Mutational analysis of a nanobody against a Giovannonibacteria protein

A tyrosine on a β-strand, next to a helix bearing isoleucine, alanine and leucine, marks the site on the target, an ATPase/histidine kinase/DNA gyrase B/HSP90 domain protein from Candidatus Giovannonibacteria. The binder is a 126-residue nanobody. All structures and outcomes here are computed, not measured.

Target sequence: MKKILIIDDDRDFSRLLIGLLSKKYKIFAAYDGEEGLLKTNEIKPDLIILDLKMPKMNGIEFLKKIQTGNQTGELPIPILIVSNLDDTEKISEGIALGVRGYIIKSEENFLTIEQDIDRILL

Starting nanobody: QVQLQESGGGLVAAGGSLRLSCAASGNTSSINAMGWYRQAPGKERELVASIPISGSTIYADSVKGRFTISRDNAKNTVYLAMASLKPEDTAVYYCAANAPPEGSSRKWLVLFEVYWGQGTQVTVSS

The predicted pose of the binder on its target:
């Protein structure tokens, strides 16, 4: 069963994603970037869903620390960042750090999220 | 989609300088970031520098202060100015661009692909 780590200080959003994905995937949660780094190393997830705005260590700082491994032009683990559209600079910086894509939190319809995650994870 | 052509590689003595260029063509309006990666013999490809369409440039710690990435938006071209070159900078340097694939984006999930140039050799002699 493929493993997904959600790194987001918004517990309600994490709970929503767990409800949508837990029938098919093993879901883990971290609630700040420092916990996220520890759990990334411990769990070795197949996908990370990462919020950009978090206390202690924000998502861009998390991405920079993960980038220190060997790469084929992408991060060692595929990462989808989550964002409101208001932070276009942080989204662009995440893409420059090699994230696989982004999720817009303000959209109402997540009906295709499992299909999109399946295409990333095969 | 997006095609990338690197130039400017070559042989240079330690302490020397080189300037790499990468020209993008095709669907360049969709590019969100461009950058440089390098692969030394027997090693994995690594990020050197990247410049997003907005926000801050990114440098690997090993090149910070020695390399400068810049962009000419009118020419869809990025440059890597490399100074104080060391033998460990010897590698094939690849230009990369991050852009969504052609076709429909979802309203709430956007994916990106990485497009690669063919690479240009940089050799730093001692």
């Amino acid at each position: 069963m493929k493993k997904i780590l959600i790194i987001d200080d918004d517990r309600d959003f994490s709970r929503l994603l767990i409800g949508l994905l837990s029938k098919k995937y093993k879901i883990f949660a971290a609630y700040d970037g420092e916990e996220g780094l520890l759990k990334t190393n411990e769990i070795k997830p197949d996908l990370i869903i990462l919020d950009l705005k978090m206390p202690k260590m924000n998502g861009i700082e998390f991405l920079k620390k993960i980038q220190t491994g060997n790469q084929t032009g992408e991060l060692p683990i595929p990462i989808l960042i989550v964002s409101n559209l208001d932070d276009t600079e942080k989204i662009s910086e995440g893409i420059a750090l090699g994230v696989r894509g982004y999720i817009i939190k303000s959209e109402e319809n997540f009906l295709t999220i499992e299909q999109d995650i399946d295409r990333i994870l095969l | 989609q997006v095609q990338l052509q690197e130039s400017g590689g070559g042989l240079v003595a330690a302490g020397g300088s080189l300037r790499l260029s990468c020209a993008a063509s095709g669907n360049t309006s969709s590019i969100n970031a461009m950058g440089w990666y390098r692969q030394a013999p027997g090693k994995e490809r690594e990020l050197v520098a990247s410049i997003p369409i907005s926000g801050s440039t990114i440098y690997a710690d090993s090149v910070k202060g020695r390399f400068t990435i810049s962009r000419d938006n009118a020419k869809n071209t990025v440059y890597l100015a490399m100074a104080s070159l060391k033998p460990e900078d010897t590698a094939v340097y690849y230009c990369a661009a991050n852009a969504p694939p052609e076709g429909s984006s979802r309203k709430w999930l956007v994916l990106f692909e990485v497009y690669w140039g063919q690479g240009t050799q940089v050799t730093v002699s001692s």

Numbering is sequential along each chain, not by an antibody scheme. In the starting model, the binder's CDR3 pairs its backbone with the target's Arg100, Tyr102 and Ile104, while CDR1 and CDR2 cover the target helix around Ile95. Mutations are always in the binder, and each mutant is compared with the reference, the best design up to that point.

Mutant 1 combines P52S and W108Y. Pro52 in CDR2 rests on the target's Ser92, Glu93 and Ala96. Trp108 in CDR3 pairs its backbone with the target's Ile104 and lies against its Glu107, Asn109 and Thr112. The mutant ranks far lower. No reliable complex is predicted, so neither mutation can be singled out.

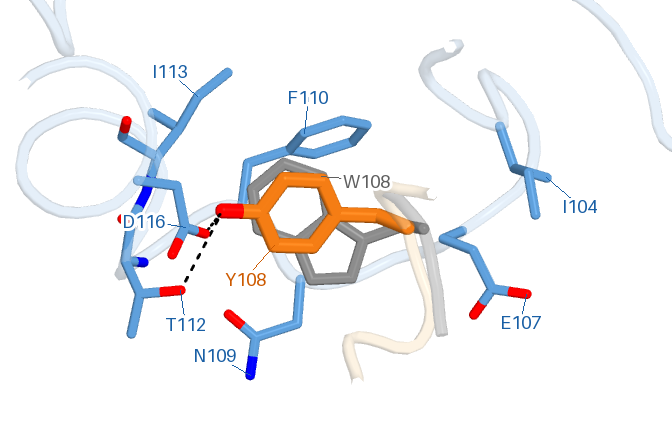
W108Y, with the old side chain in gray, the new one in orange and target residues, including Ile104, Asn109 and Thr112, in blue. Throughout, dashed lines are the polar contacts of just the one model drawn; the text counts only contacts that most of the models share.

Mutant 2 carries N98L, at a CDR3 asparagine that touches the target's Ile95. The calculation strongly disfavors it and yields no dependable pose. Leucine might seem a natural partner for isoleucine, but the polar amide may help shape the binder's loop.

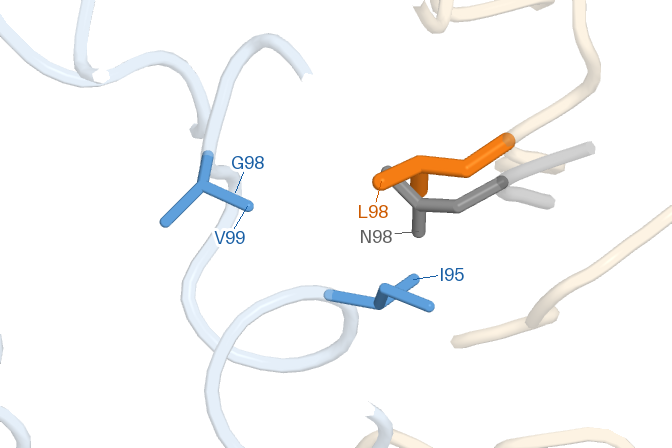
N98L beside target Ile95, Gly98 and Val99.

Mutant 3 joins S56T to W108Y. Ser56 in CDR2 hydrogen-bonds through its backbone to the target's Glu93, and Trp108 lies by the target's Asn109. This mutant ranks higher and becomes the reference. Thr56 adds a side-chain hydrogen bond to Glu93. Tyr108 keeps the backbone pairing, packs against the target's Phe110 and Ile113, and hydrogen-bonds to its Thr112, Asp116 and Ile113 backbone. A ring tipped with a hydroxyl plausibly suits this partly polar pocket, though either mutation could supply the gain.

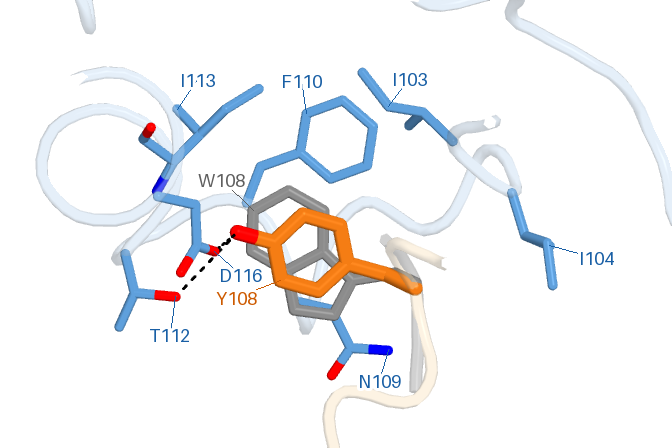
W108Y among target Phe110, Thr112, Ile113 and Asp116.

In mutant 4, F112D replaces a CDR3 ring that contacts the target's Ile95 and Tyr102, at a position whose backbone pairs with the target's Arg100. The design ranks far lower, with no trustworthy pose. Placing a carboxylate against this nonpolar patch is probably costly, despite the nearby arginine.

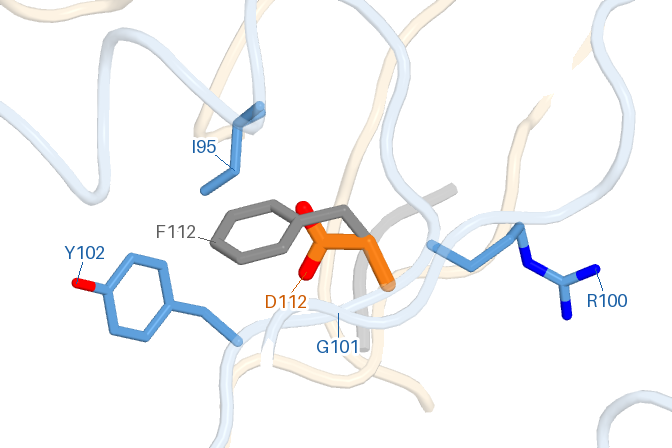
F112D with target Ile95, Arg100 and Tyr102.

Mutant 5 introduces N98F and Y108I, changing the asparagine beside the target's Ile95 and the tyrosine that reaches the target's Asp116. It ranks lower. Phe98 touches the target's Ile95 and Gly98, while Ile108 contacts only the target's Asn109 and no longer pairs with Ile104. The lost tyrosine contacts are a likely cause, but Phe98 may contribute.

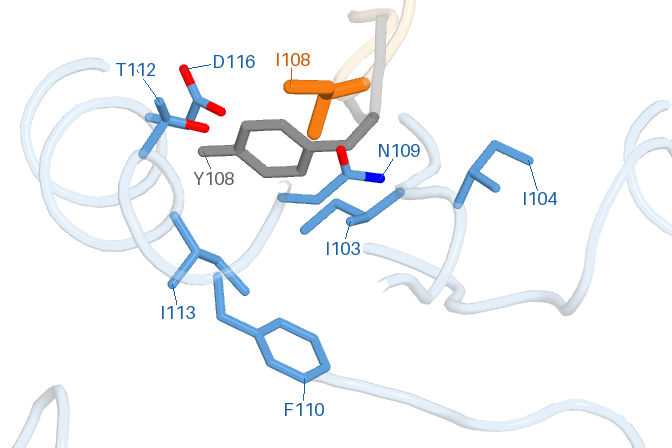
Y108I near target Ile104, Asn109 and Asp116.

Mutant 6 has P52S and F112V, altering the proline on the target helix and the ring against the target's Ile95 and Tyr102. Its rank is essentially unchanged, and the reference stays. Ser52 gives up the target's Ala96 and Val112 gives up Tyr102, while the backbones of the binder's Asn32 and Ile53 gain hydrogen bonds to the target's Ser92. These may offset the losses. Serine at 52 is thus tolerated in this combination, unlike in mutant 1.

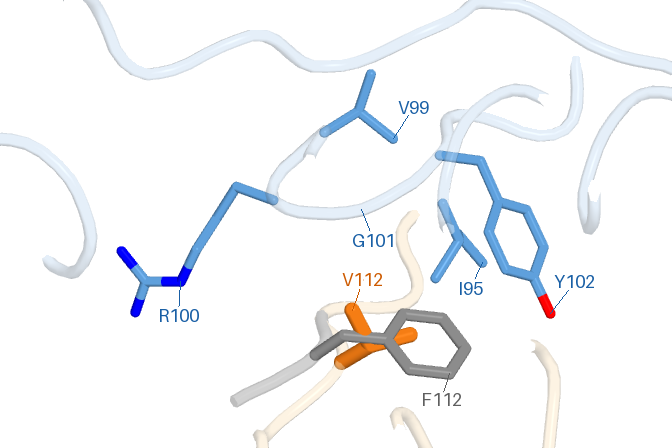
F112V with target Ile95, Arg100 and Tyr102.

Mutant 7, I58V, shortens a CDR2 side chain lying on the target's Ala96 and Leu97. It is strongly disfavored by the calculation. Val58 reaches only Leu97, which suggests that isoleucine's extra carbon helps cover the helix, although the drop is large for so small a contact change.

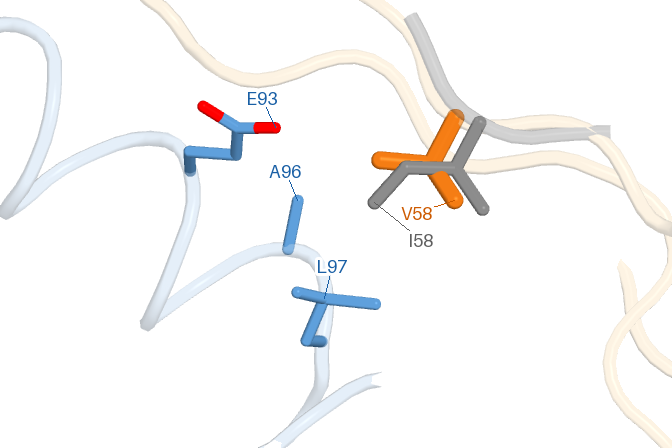
I58V near target Glu93, Ala96 and Leu97.

Mutant 8 makes N32R in CDR1, where asparagine hydrogen-bonds to the target's Ser92 and touches its Ile95. The calculation favors the mutation, and it is carried forward. Arg32 has the same partners, so the contacts do not explain the gain. Its long chain may simply combine packing and hydrogen bonding more easily.

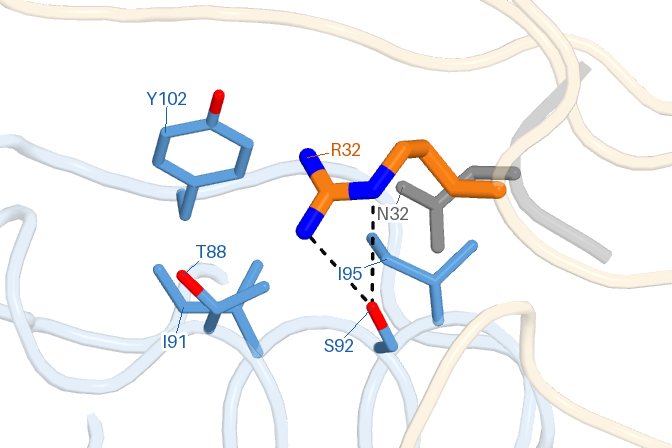
N32R with target Ser92, Ile95 and Tyr102.

Mutant 9 combines P52T and V110T. Pro52 sits on the target's Ser92, Glu93 and Ala96, and Val110 in CDR3 both pairs with and packs against the target's Tyr102. The result ranks far lower. Thr110 adds a hydrogen bond to Tyr102. Thr52 bonds to Ser92 and shifts toward Ile95, while the binder's Ala33 leaves the helix and Thr56 loses its backbone bond to Glu93. This rearrangement may be the cost, though the mutations are not separated.

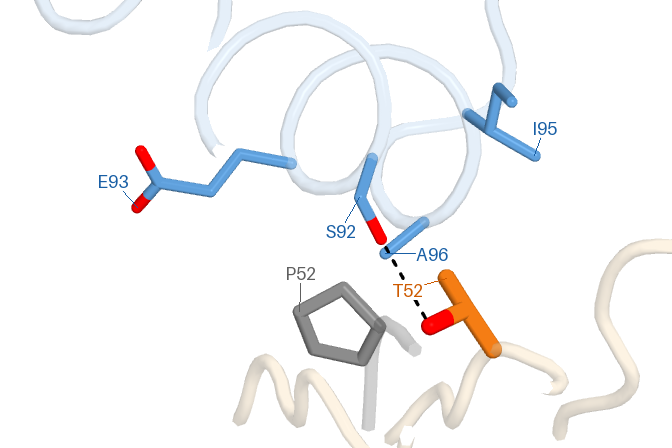
P52T against target Ser92, Glu93, Ile95 and Ala96.

Mutant 10 pairs V110T with F112M, at two CDR3 positions that both touch the target's Tyr102. It ranks higher, and both mutations enter the reference. Thr110 again adds its hydrogen bond, and Met112 keeps the contacts of phenylalanine while also packing against the target's Arg100. A flexible nonpolar chain may follow this surface better than a ring, but the credit belongs to the pair.

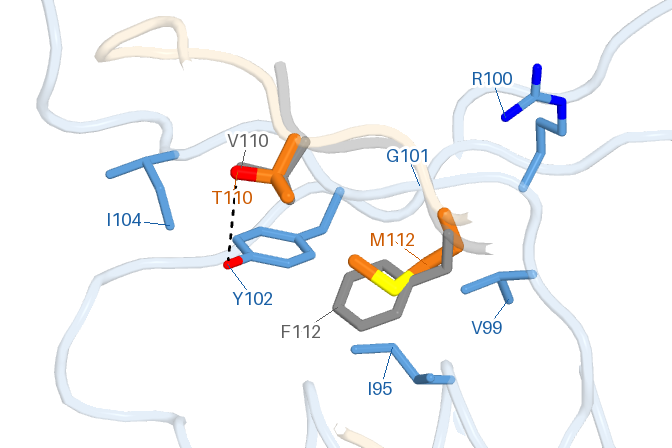
F112M and V110T with target Ile95, Arg100 and Tyr102.

Mutant 11 carries I58Y and N98I. In the reference, Ile58 touches the target's Leu97 and Asn98 its Ile95. The calculation places this mutant far lower. The nanobody adopts a different pose, in which Tyr58 has no consistent partner and Ile98 meets the target's Ile95 and Tyr102. Tyrosine may be too bulky for the original fit, or the loop may need its asparagine.

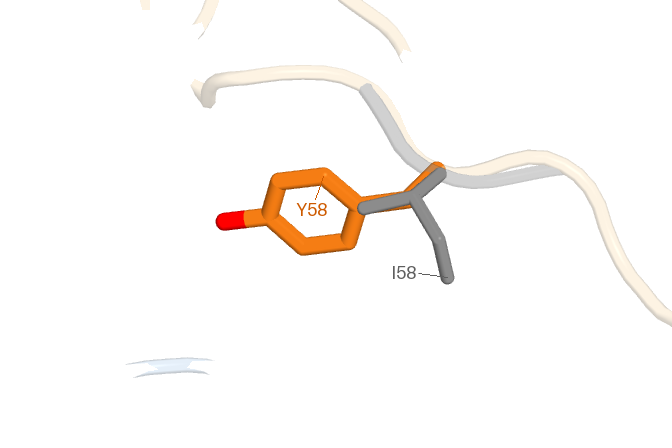
I58Y, with the old binder laid onto the new pose and no target residue close enough to be drawn.

Mutant 12, T110S, removes a methyl group from the threonine that packs against and hydrogen-bonds to the target's Tyr102. It ranks lower. Ser110 makes the same kinds of contact, leaving the loss unexplained by contacts alone. Threonine's β-branching may help hold the strand conformation needed for pairing.

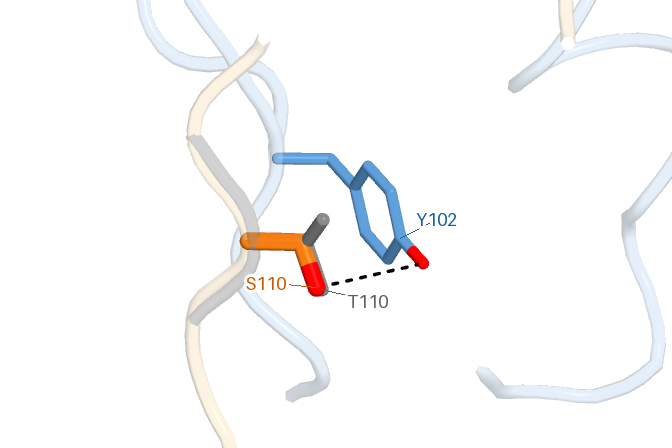
T110S beside target Tyr102.

In mutant 13, Y108N replaces the ring lying against the target's Glu107, Phe110 and Ile113. The calculation disfavors it. Asn108 still hydrogen-bonds to the target's Thr112 and picks up its Asn109, but loses the ring's packing, the Asp116 bond and the Ile104 pairing. Taken with Ile108, this suggests that the pocket needs a large aromatic residue.

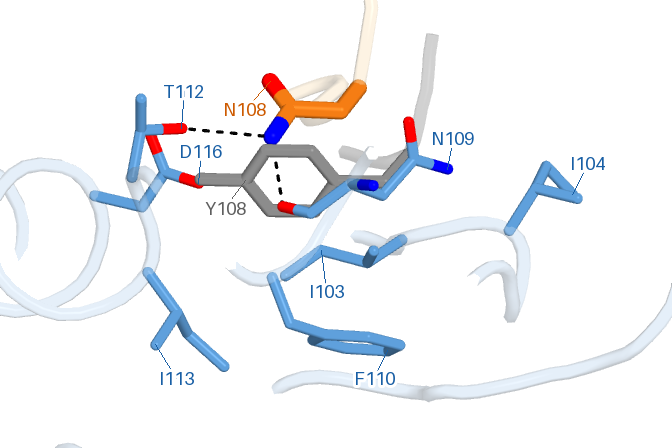
Y108N near target Ile104, Asn109, Thr112 and Asp116.

Mutant 14 introduces S54R and G55W at CDR2 positions that only graze the target around Glu89 and Glu93. It ranks far lower. Arg54 finds no lasting partner despite those acids. Trp55 gains contacts with the target's Thr88, Glu89 and Ser92, but the binder's Pro52 and Thr56 both lose Glu93. The added bulk probably pushes the loop out of place.

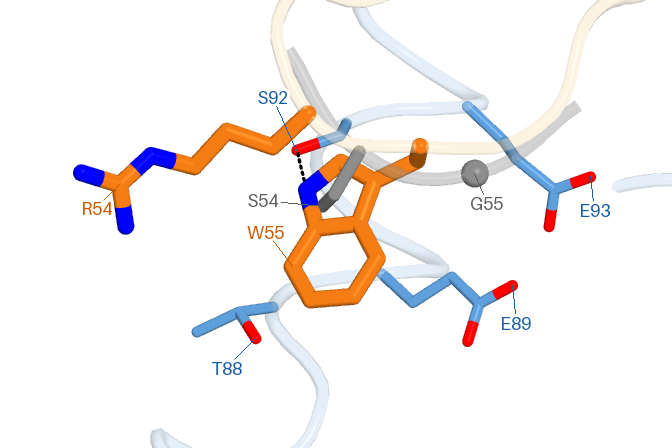
G55W and S54R with target Thr88, Glu89, Ser92 and Glu93.

Mutant 15 combines T56V and M112F. Thr56 hydrogen-bonds to the target's Glu93, and Met112 lies against its Ile95, Arg100 and Tyr102. The pair is strongly disfavored. Val56 keeps the backbone bond but has no hydroxyl for the carboxylate, and Phe112 loses the packing against Arg100. Earlier references tolerated Phe112, which points toward Val56, but Phe112 alongside Thr110 also occurs in the low-ranking mutant 9, so the cause remains uncertain.

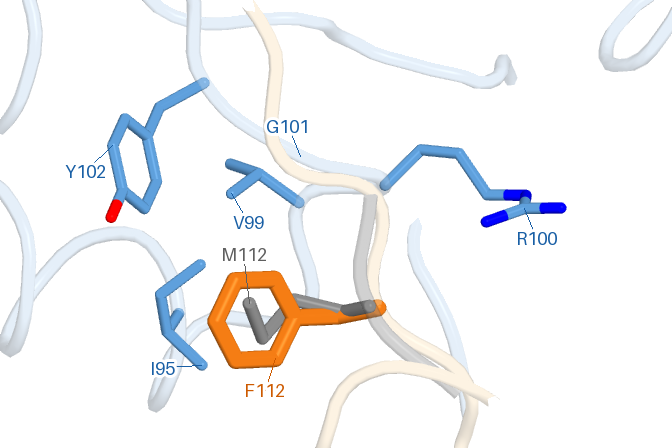
M112F with target Ile95, Arg100 and Tyr102.

The best design overall is mutant 10, which carries N32R, S56T, W108Y, V110T and F112M and ranks far higher than the starting nanobody. Its interface is predicted with confidence, and in this model the binder's Arg32 hydrogen-bonds to the target's Tyr102.

Final nanobody: QVQLQESGGGLVAAGGSLRLSCAASGNTSSIRAMGWYRQAPGKERELVASIPISGTTIYADSVKGRFTISRDNAKNTVYLAMASLKPEDTAVYYCAANAPPEGSSRKYLTLMEVYWGQGTQVTVSS

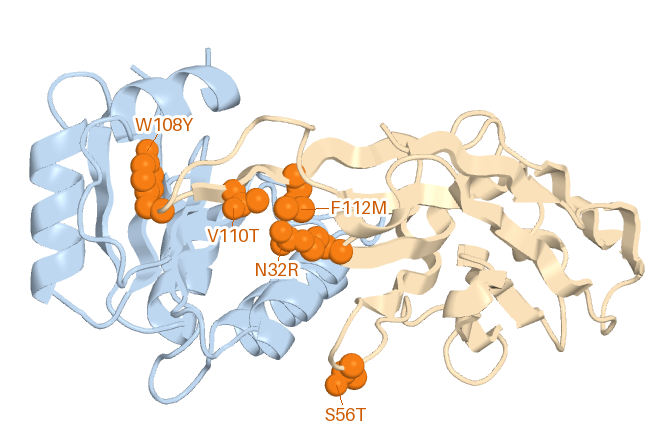
The final complex, with the target in pale blue, the binder in pale orange and side chains that differ from the start as orange spheres.

Against this target, the predictions favor a CDR3 that pairs its backbone with the target's Arg100, Tyr102 and Ile104. On the binder, they favor tyrosine at 108 to reach the target's Ile113 and Asp116, threonine at 110 against Tyr102, and a nonpolar residue such as methionine at 112 over Ile95. Along the target helix, the preferred binder residues are arginine at 32, a hydroxyl-bearing threonine at 56 for Glu93, and isoleucine at 58 against Leu97. Pro52 and Asn98 are safest kept, since threonine at 52 and nonpolar residues at 98 appear only in lower-ranking mutants. The calculation disfavors aspartate at 112, small side chains at 108, trimming the side chain at 58 or 110, and added bulk at 54 and 55 together, where new contacts come at the expense of those with the target's Glu93.